Q: Which surface does this 64-residue minibinder cover on its target, the SocA family protein from Cyanophyceae? The starting sequences are these.
Target: MAETTANAVADYIICFYHQHGDLIANLKLQKLVYYAQAWYLGLYNKPLFDEEFQAWVSGPVQPELYERFKKYQWNPISEHKHVVLPEHIEEHLQEIIQVYGKYEAYYLERMTQAEEPWIKARAGIPLDQSSNAAISQGDMQRFYQPTSDGEEKEANSAESNSQTEGKDSRKAAVR
Starting binder: DDDDEDDAALDALEAAAGTEQEKEVVRRVKRAPSRAAKRRLVRRSHSRDMIPPHLALQLRFLLR

Here is the predicted structure of the unmutated complex.
């Protein structure tokens, strides 16, 4: 039984950024919400929220959140809704932001694309081909579980060397 | 919350770390004199890109 919703988590993260004088766009928000769920599954063995991520070309995307924020395209999200969450959830979200928030959306995208949950959901699909395949919560739980993940994560992330330019200017419209 | 559980978890994280640099960071965390010093070391090591975000978050969770 989920403790909150993907929308509430998204609202919290947006407000956190705005309260610190920062801005956040849809693509980066999607990755932070994904990592919030992924680590909650790994650390607490239950979902933070029930909404599923899909394995889009641009990494994990929650489609209902995408639809909510697509009007901003690649621009910063200007709306925010105040949300009250239990303290343990707020602390979890703050940890996710502190660890992953320093990275640009493109870097986070590449990180998720190097990790087993997204890769397994895309098995057999060319890297540039769209897909609505759901990312398994069981795979997320296993991958982000602290004792089982360290060596495999390091091996998967070794290939993230790229000379790509202009990625932050691209819309997250690719499925 | 138990120091013995923390020590075992730190040993497991050290063993699982992918590079010698990462293992050395975990060893420094194990040697640090207090929980607060351990937390500061993890934060600084991640800020300096000496450990990946997965390891940083595992250590932060353990040392919360």
């Amino acid at each position: 039984m989920a403790e909150t919703t993907a929308n509430a988590v998204a609202d919290y993260i947006i407000c956190f950024y705005h309260q610190h004088g920062d801005l956040i766009a849809n693509l980066k928000l999607q990755k932070l919400v994904y990592y919030a769920q992924a680590w909650y599954l790994g650390l607490y063995n239950k979902p933070l929220f029930d909404e599923e991520f899909q394995a889009w070309v641009s990494g994990p995307v929650q489609p209902e959140l995408y639809e909510r924020f697509k009007k901003y395209q690649w621009n910063p999200i200007s709306e925010h809704k105040h949300v009250v969450l239990p303290e343990h959830i707020e602390e979890h979200l703050q940890e996710i932001i502190q660890v992953y928030g320093k990275y640009e959306a493109y870097y986070l995208e590449r990180m998720t694309q190097a990790e087993e949950p997204w890769i397994k959901a895309r098995a057999g699909i060319p890297l540039d081909q769209s897909s609505n395949a759901a990312i398994s919560q069981g795979d997320m739980q296993r991958f982000y579980q602290p004792t089982s993940d360290g060596e495999e994560k390091e091996a998967n992330s070794a290939e993230s060397n790229s000379q790509t330019e202009g990625k932050d200017s691209r819309k997250a419209a690719v499925r | 919350d138990d120091d013995d559980e923390d020590d075992a978890a730190l040993d497991a994280l050290e063993a699982a770390a992918g590079t010698e640099q990462e293992k050395e960071v975990v060893r420094r965390v194990k040697r640090a004199p207090s929980r607060a010093a351990k937390r500061r070391l993890v934060r600084r090591s991640h800020s300096r890109d000496m450990i990946p975000p997965h390891l940083a978050l595992q250590l932060r969770f353990l040392l919360r």

A: It covers a mostly greasy, aromatic patch. The target's W39, L43 and Y44 lie on one side, V99, Y100, Y103 and M111 on the other, with two charges nearby: acidic E95 and basic K102. The binder's helix 4 does most of the covering. Its P53, H54, L57, Q58 and F61 rest on the patch, and its R60 forms a salt bridge with E95. H46 and D49, just before that helix, engage K102. All of this is computed, not measured: structures and outcomes alike come from a prediction model's view of the interface, and no experiment has confirmed them.

Q: Take L62A first. L62 is in helix 4 but has no lasting contact with the target. What does trimming it do?

A: The mutation is predicted to be highly damaging, so the starting design remains the incumbent. A62 doesn't touch the target either, but the pose shifts, and the binder's F61 trades Y44 for E95. L62 may support the helix's position indirectly.

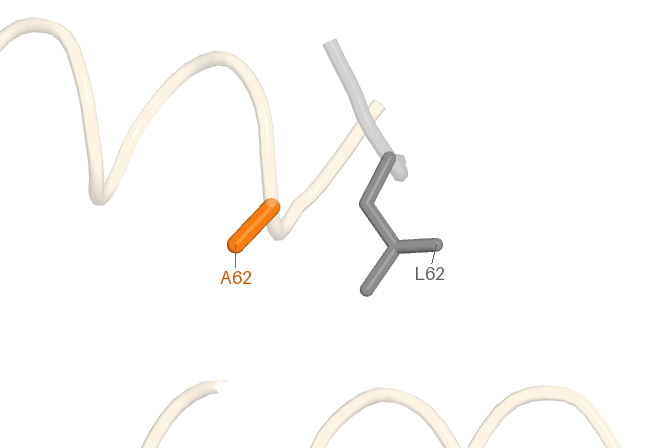
Close-up of L62A, old side chain gray and new one orange, with no target residue near enough to be drawn. Throughout, dashed lines are the polar contacts of just the one model drawn; only those that persist from model to model count as bonds in the text.

Q: And L57N, also in helix 4? L57 sits against the target's W39 and V99.

A: A large predicted loss; the incumbent stays. The model no longer settles on a reliable pose, so there are no new contacts to read. A likely reason is polarity: asparagine is a poor match for a greasy tryptophan and valine.

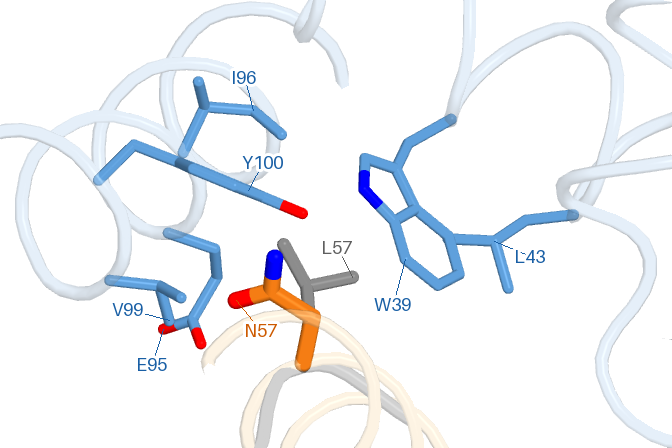
Close-up of L57N laid onto the earlier design's pose, with target residues W39, L43, E95, I96, V99 and Y100.

Q: What about D6L, in helix 1, where D6 doesn't reach the target?

A: This variant outperforms the incumbent in silico and replaces it. L6 makes no lasting target contact either, so the contacts don't explain the gain.

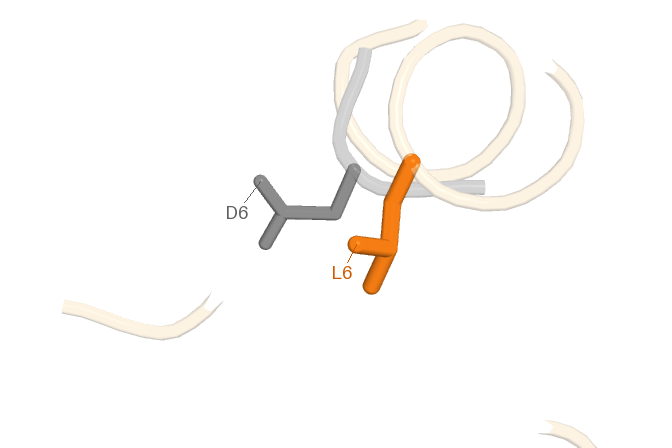
Close-up of D6L, with no target residue near enough to be drawn.

Q: With D6L carried forward, consider P53W. P53, in helix 4, lies against the target's Y100, Y103 and M111.

A: Predicted binding is far weaker, and the mutation is dropped. No trustworthy pose emerges. Tryptophan is much larger than proline, so it is probably too bulky for this spot.

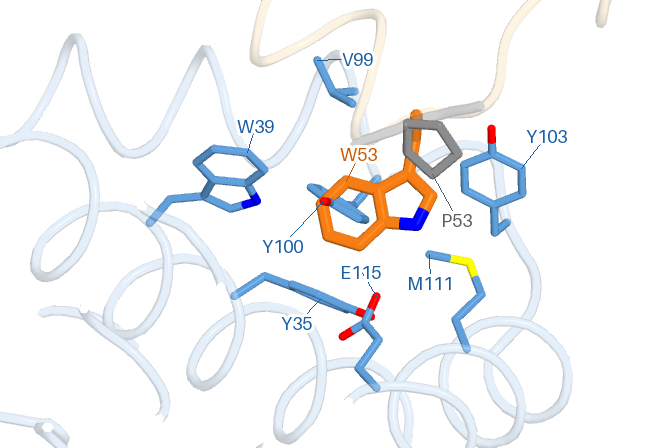
Close-up of P53W laid onto the earlier design's pose, with target residues including Y100, Y103 and M111.

Q: Next is F61W, further along helix 4. F61 covers the target's L43 and Y44.

A: It is predicted to be advantageous and becomes part of the incumbent. W61 keeps L43, adds P146 and hydrogen-bonds to Y44. Elsewhere, the binder's A12 now meets S148 and its L57 reaches Y100. Tryptophan offers a larger aromatic face plus a polar group, which plausibly suits this mix of greasy and polar neighbors.

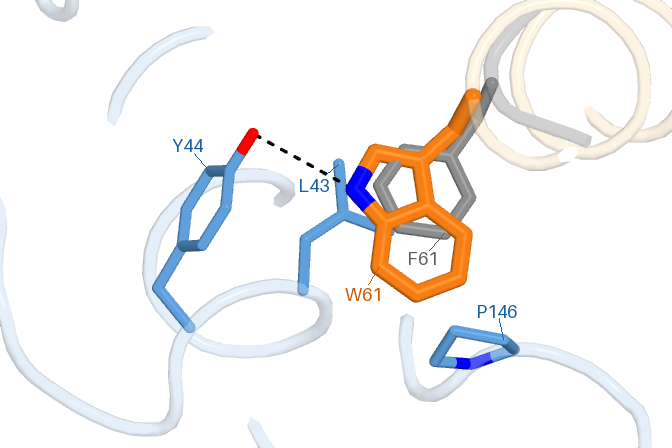
Close-up of F61W, with target residues L43, Y44 and P146.

Q: How does S47A fare? S47, in helix 3, only grazes the target's K102.

A: It is predicted to be tolerated, with essentially no change, so the incumbent stands. A47 grazes K102 just as lightly. Two contacts elsewhere disappear, L57 with Y100 and Q58's hydrogen bond to T147, without a visible penalty. The serine's hydroxyl seems to contribute little.

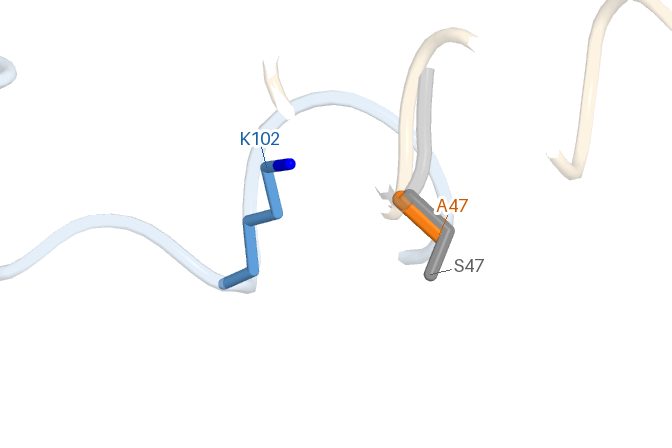
Close-up of S47A, with target residue K102.

Q: A56V adds bulk in helix 4, where A56 lightly touches the target's V99. Does it help?

A: The variant underperforms in silico by a wide margin and is not kept. V56 does pack against V99, and the binder's L57 and W61 gain E95 and Y44. But the pose shifts, and A12 loses S148, H46 its hydrogen bond to Y103, and Q58 one to the backbone of T147. The added bulk may cost more than its own contact returns.

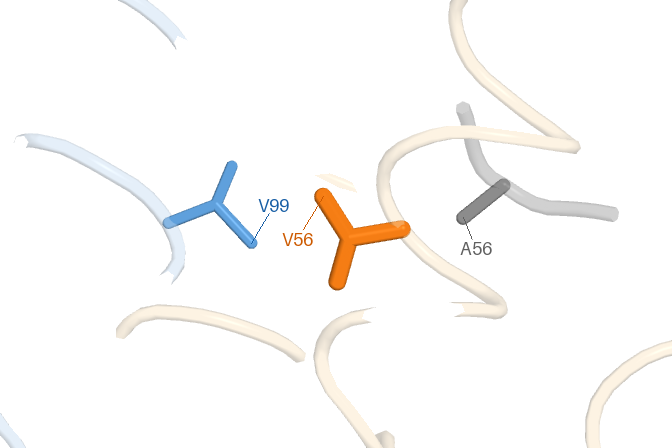
Close-up of A56V, with target residue V99.

Q: Then R60G, in helix 4? R60 has the salt bridge with the target's E95 and also lies along V99.

A: That is predicted to weaken binding severely, and the incumbent is unchanged. The pose can't be trusted. Glycine has no side chain to answer E95's charge or cover V99, which probably accounts for much of the loss.

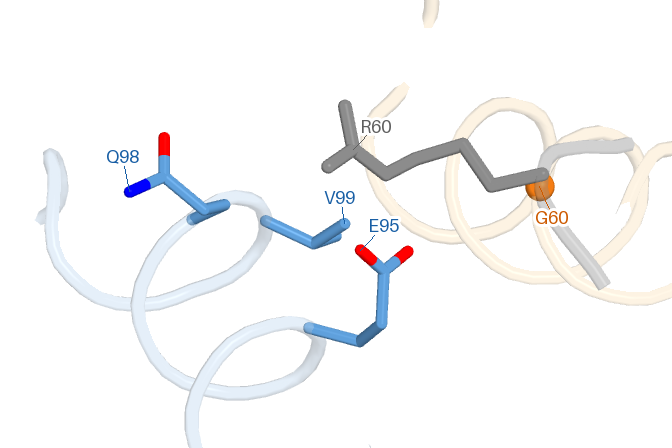
Close-up of R60G laid onto the earlier design's pose, with target residues E95, Q98 and V99.

Q: What if A56, still only grazing V99, becomes isoleucine instead: A56I?

A: Another large predicted loss, so alanine stays. The model gives no dependable placement for I56. As with valine, size is the likeliest problem against this background.

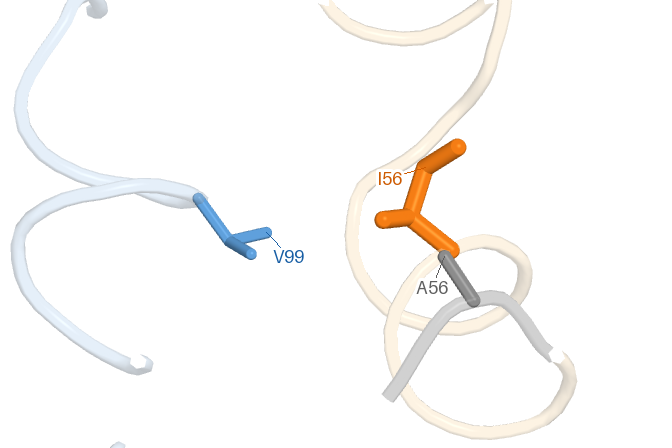
Close-up of A56I, with target residue V99.

Q: Moving to helix 1, what does A16E do? A16 is just within reach of the target's T147.

A: Predicted binding is weaker, and the mutation is not adopted. E16 reaches G150, but the pose shifts, A12 leaves S148 and Q58 loses its hydrogen bond to T147. The longer, charged side chain may disturb its neighbors more than its new contact repays.

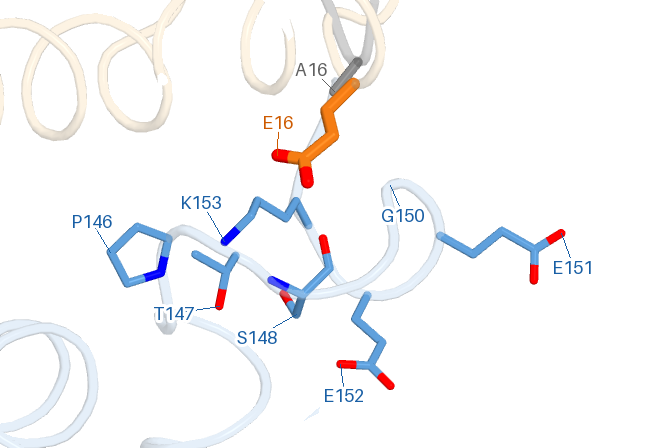
Close-up of A16E, with target residues including T147, S148 and G150.

Q: Now Q58L, in helix 4. Q58 rests on the target's W39 and hydrogen-bonds to T147, including its backbone.

A: The mutation is predicted to be damaging, though not drastically; glutamine stays. L58 keeps W39 and adds P146, but it can't form the hydrogen bonds to T147. A12 also loses S148, and R60 its packing against V99. The lost polar contacts are a plausible cause.

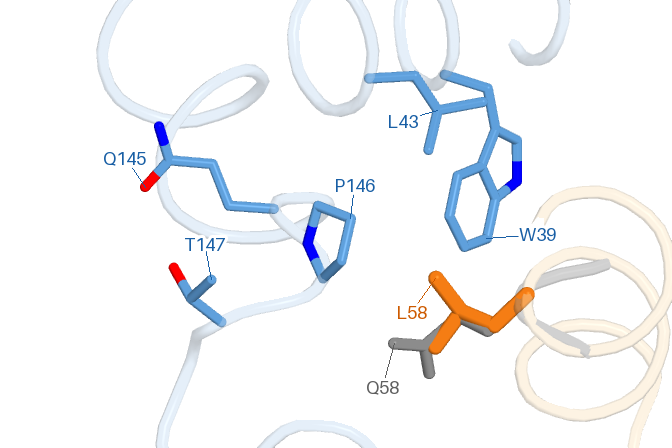
Close-up of Q58L, with target residues W39, L43, Q145, P146 and T147.

Q: H46F, in helix 3, swaps one ring for another. H46 covers the target's V99 and K102, and its side chain hydrogen-bonds to Y103 and to the backbone of V99. What happens?

A: A large predicted loss, and histidine is retained. F46 still covers V99 and K102, touches Y103, and keeps the hydrogen bond from its own backbone to K102. What it lacks is a polar side chain to bond with Y103 or V99. Contacts made by A12 and Q58 vanish too, so the ring swap may not be the whole story.

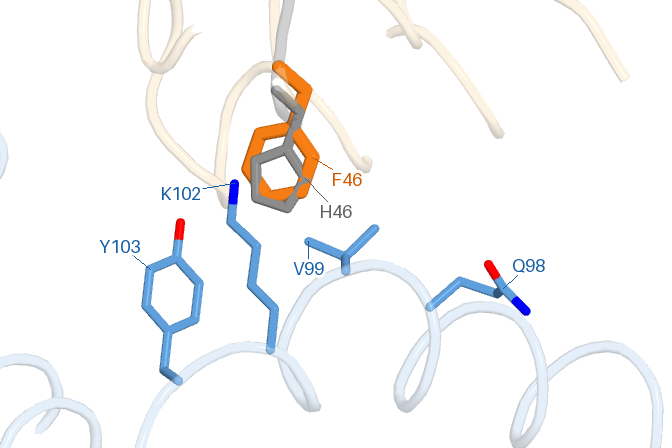
Close-up of H46F, with target residues Q98, V99, K102 and Y103.

Q: Consider four mutations at once: A12P, A16N, T19V and L57N. A12 touches the target's S148, A16 grazes T147, T19 is in a loop without lasting contact, and L57 covers W39, V99 and Y100.

A: The combination is predicted to be highly damaging, and none of it is carried forward. No reliable pose remains. L57N was also damaging alone, on the starting design, so it may contribute, but the shares of the other three can't be separated.

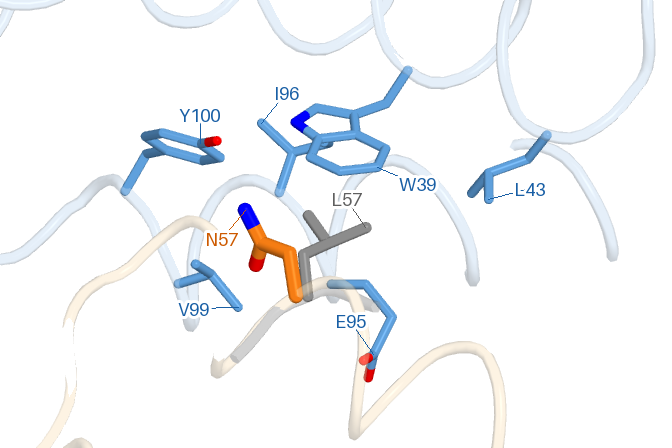
Close-up of L57N from the four-mutation variant, laid onto the earlier design's pose, with target residues W39, L43, E95, I96, V99 and Y100.

Q: Does a charge work at position 58? Q58R replaces the glutamine that sits on W39 and bonds to T147.

A: It is predicted to be tolerated: no real gain or loss, and the incumbent stays. R58 keeps W39, adds P146, and hydrogen-bonds to the backbone of F143 and Q145. The pose shifts and A12 loses S148. These new polar contacts may make up for the lost ones.

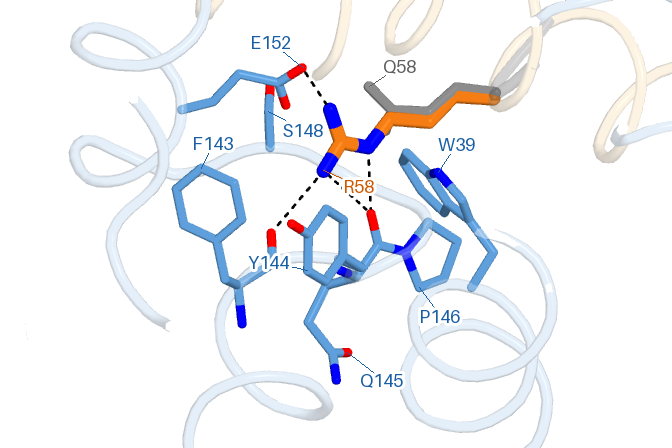
Close-up of Q58R, with target residues W39, F143, Y144, Q145, P146, S148 and E152.

Q: And a charge at position 61? W61R removes the tryptophan that covers L43 and P146 and hydrogen-bonds to Y44.

A: Predicted binding is much weaker, so W61 stays. R61 still meets L43 and Y44 and even forms a salt bridge with the target's E95, as does the binder's R64. Yet P146 is uncovered, the pose shifts, and contacts from A12 and Q58 are lost. Extra charge pairing apparently doesn't replace the aromatic surface.

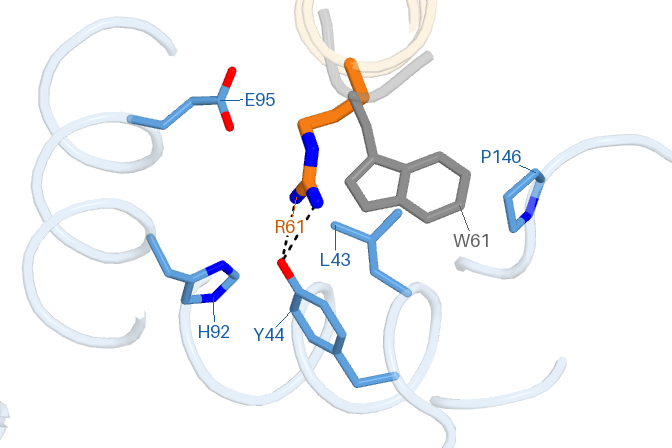
Close-up of W61R, with target residues L43, Y44, H92, E95 and P146.

Q: Another set of four: M50L, A56V, L57M and L62A. M50, in a loop, and L62 lack lasting target contact; A56 grazes V99; L57 covers W39, V99 and Y100. How do they do together?

A: Together they are predicted to strengthen binding, and all four join the incumbent. V56 packs against V99, while M57 keeps L57's contacts and adds E95 and I96. R60 now also packs on E95, and W61 on Y44. A12 loses S148, and H46 and Q58 each lose a hydrogen bond. A56V and L62A were each damaging alone on earlier designs, so the benefit seems to depend on the combination; which partner matters is unresolved.

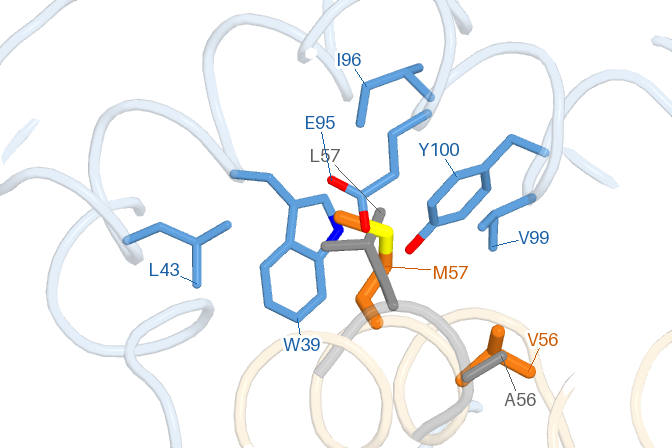
Close-up of L57M and A56V, with target residues W39, L43, E95, I96, V99 and Y100.

Q: Last, Q58L again, on this new incumbent. Q58 now sits on W39 with a hydrogen bond to T147.

A: This time it is predicted to be neutral, so glutamine remains. L58 again covers W39 and P146. Here Q58 has fewer hydrogen bonds to lose, which may be why the swap costs less.

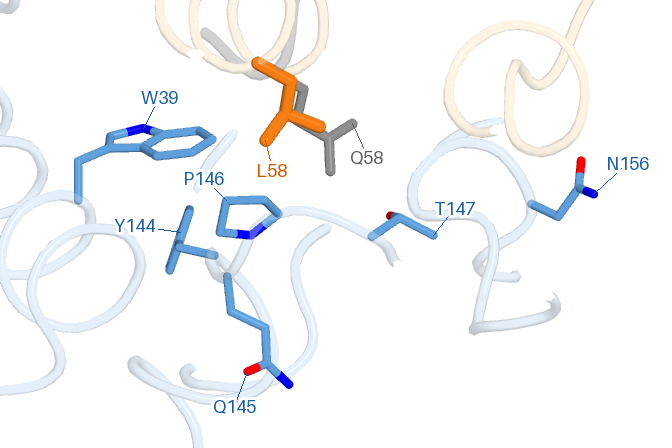
Close-up of Q58L on the later design, with target residues W39, Y144, Q145, P146, T147 and N156.

Q: Which design finishes best?

A: The one carrying D6L, F61W, M50L, A56V, L57M and L62A, with a large predicted gain over the start.
Final binder: DDDDELDAALDALEAAAGTEQEKEVVRRVKRAPSRAAKRRLVRRSHSRDLIPPHLVMQLRWALR

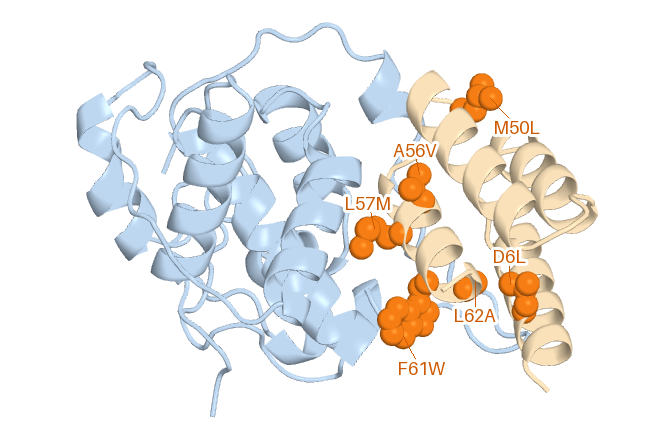
The whole final complex, target pale blue and binder pale orange, with side chains that differ from the start as orange spheres.

Q: So what does this target want from a binder?

A: The predictions favor a helix with a greasy face and a few well-placed polar groups. Position 57 should be nonpolar, to cover W39 and V99: leucine and methionine both appear in successful designs, while asparagine fails. Position 61 wants a large aromatic, with tryptophan ahead of phenylalanine and arginine a poor substitute. Position 60 favors arginine, opposite E95. At 53, proline suits the patch around Y100, Y103 and M111, and tryptophan does not.

At 46, histidine is favored for combining packing with polar contacts. D49 pairs with K102 and H54 covers W39 and Y144, though neither was varied. Position 58 is more forgiving: glutamine and arginine score alike, and leucine's cost depends on the background.

What to avoid is bulk at 53, the loss of charge at 60, and glutamate at 16. Position 56 calls for caution: valine or isoleucine alone is damaging, yet valine belongs to the successful combination. L62A shows the same dependence on context, and D6L is a reminder that a predicted gain can come without any visible contact.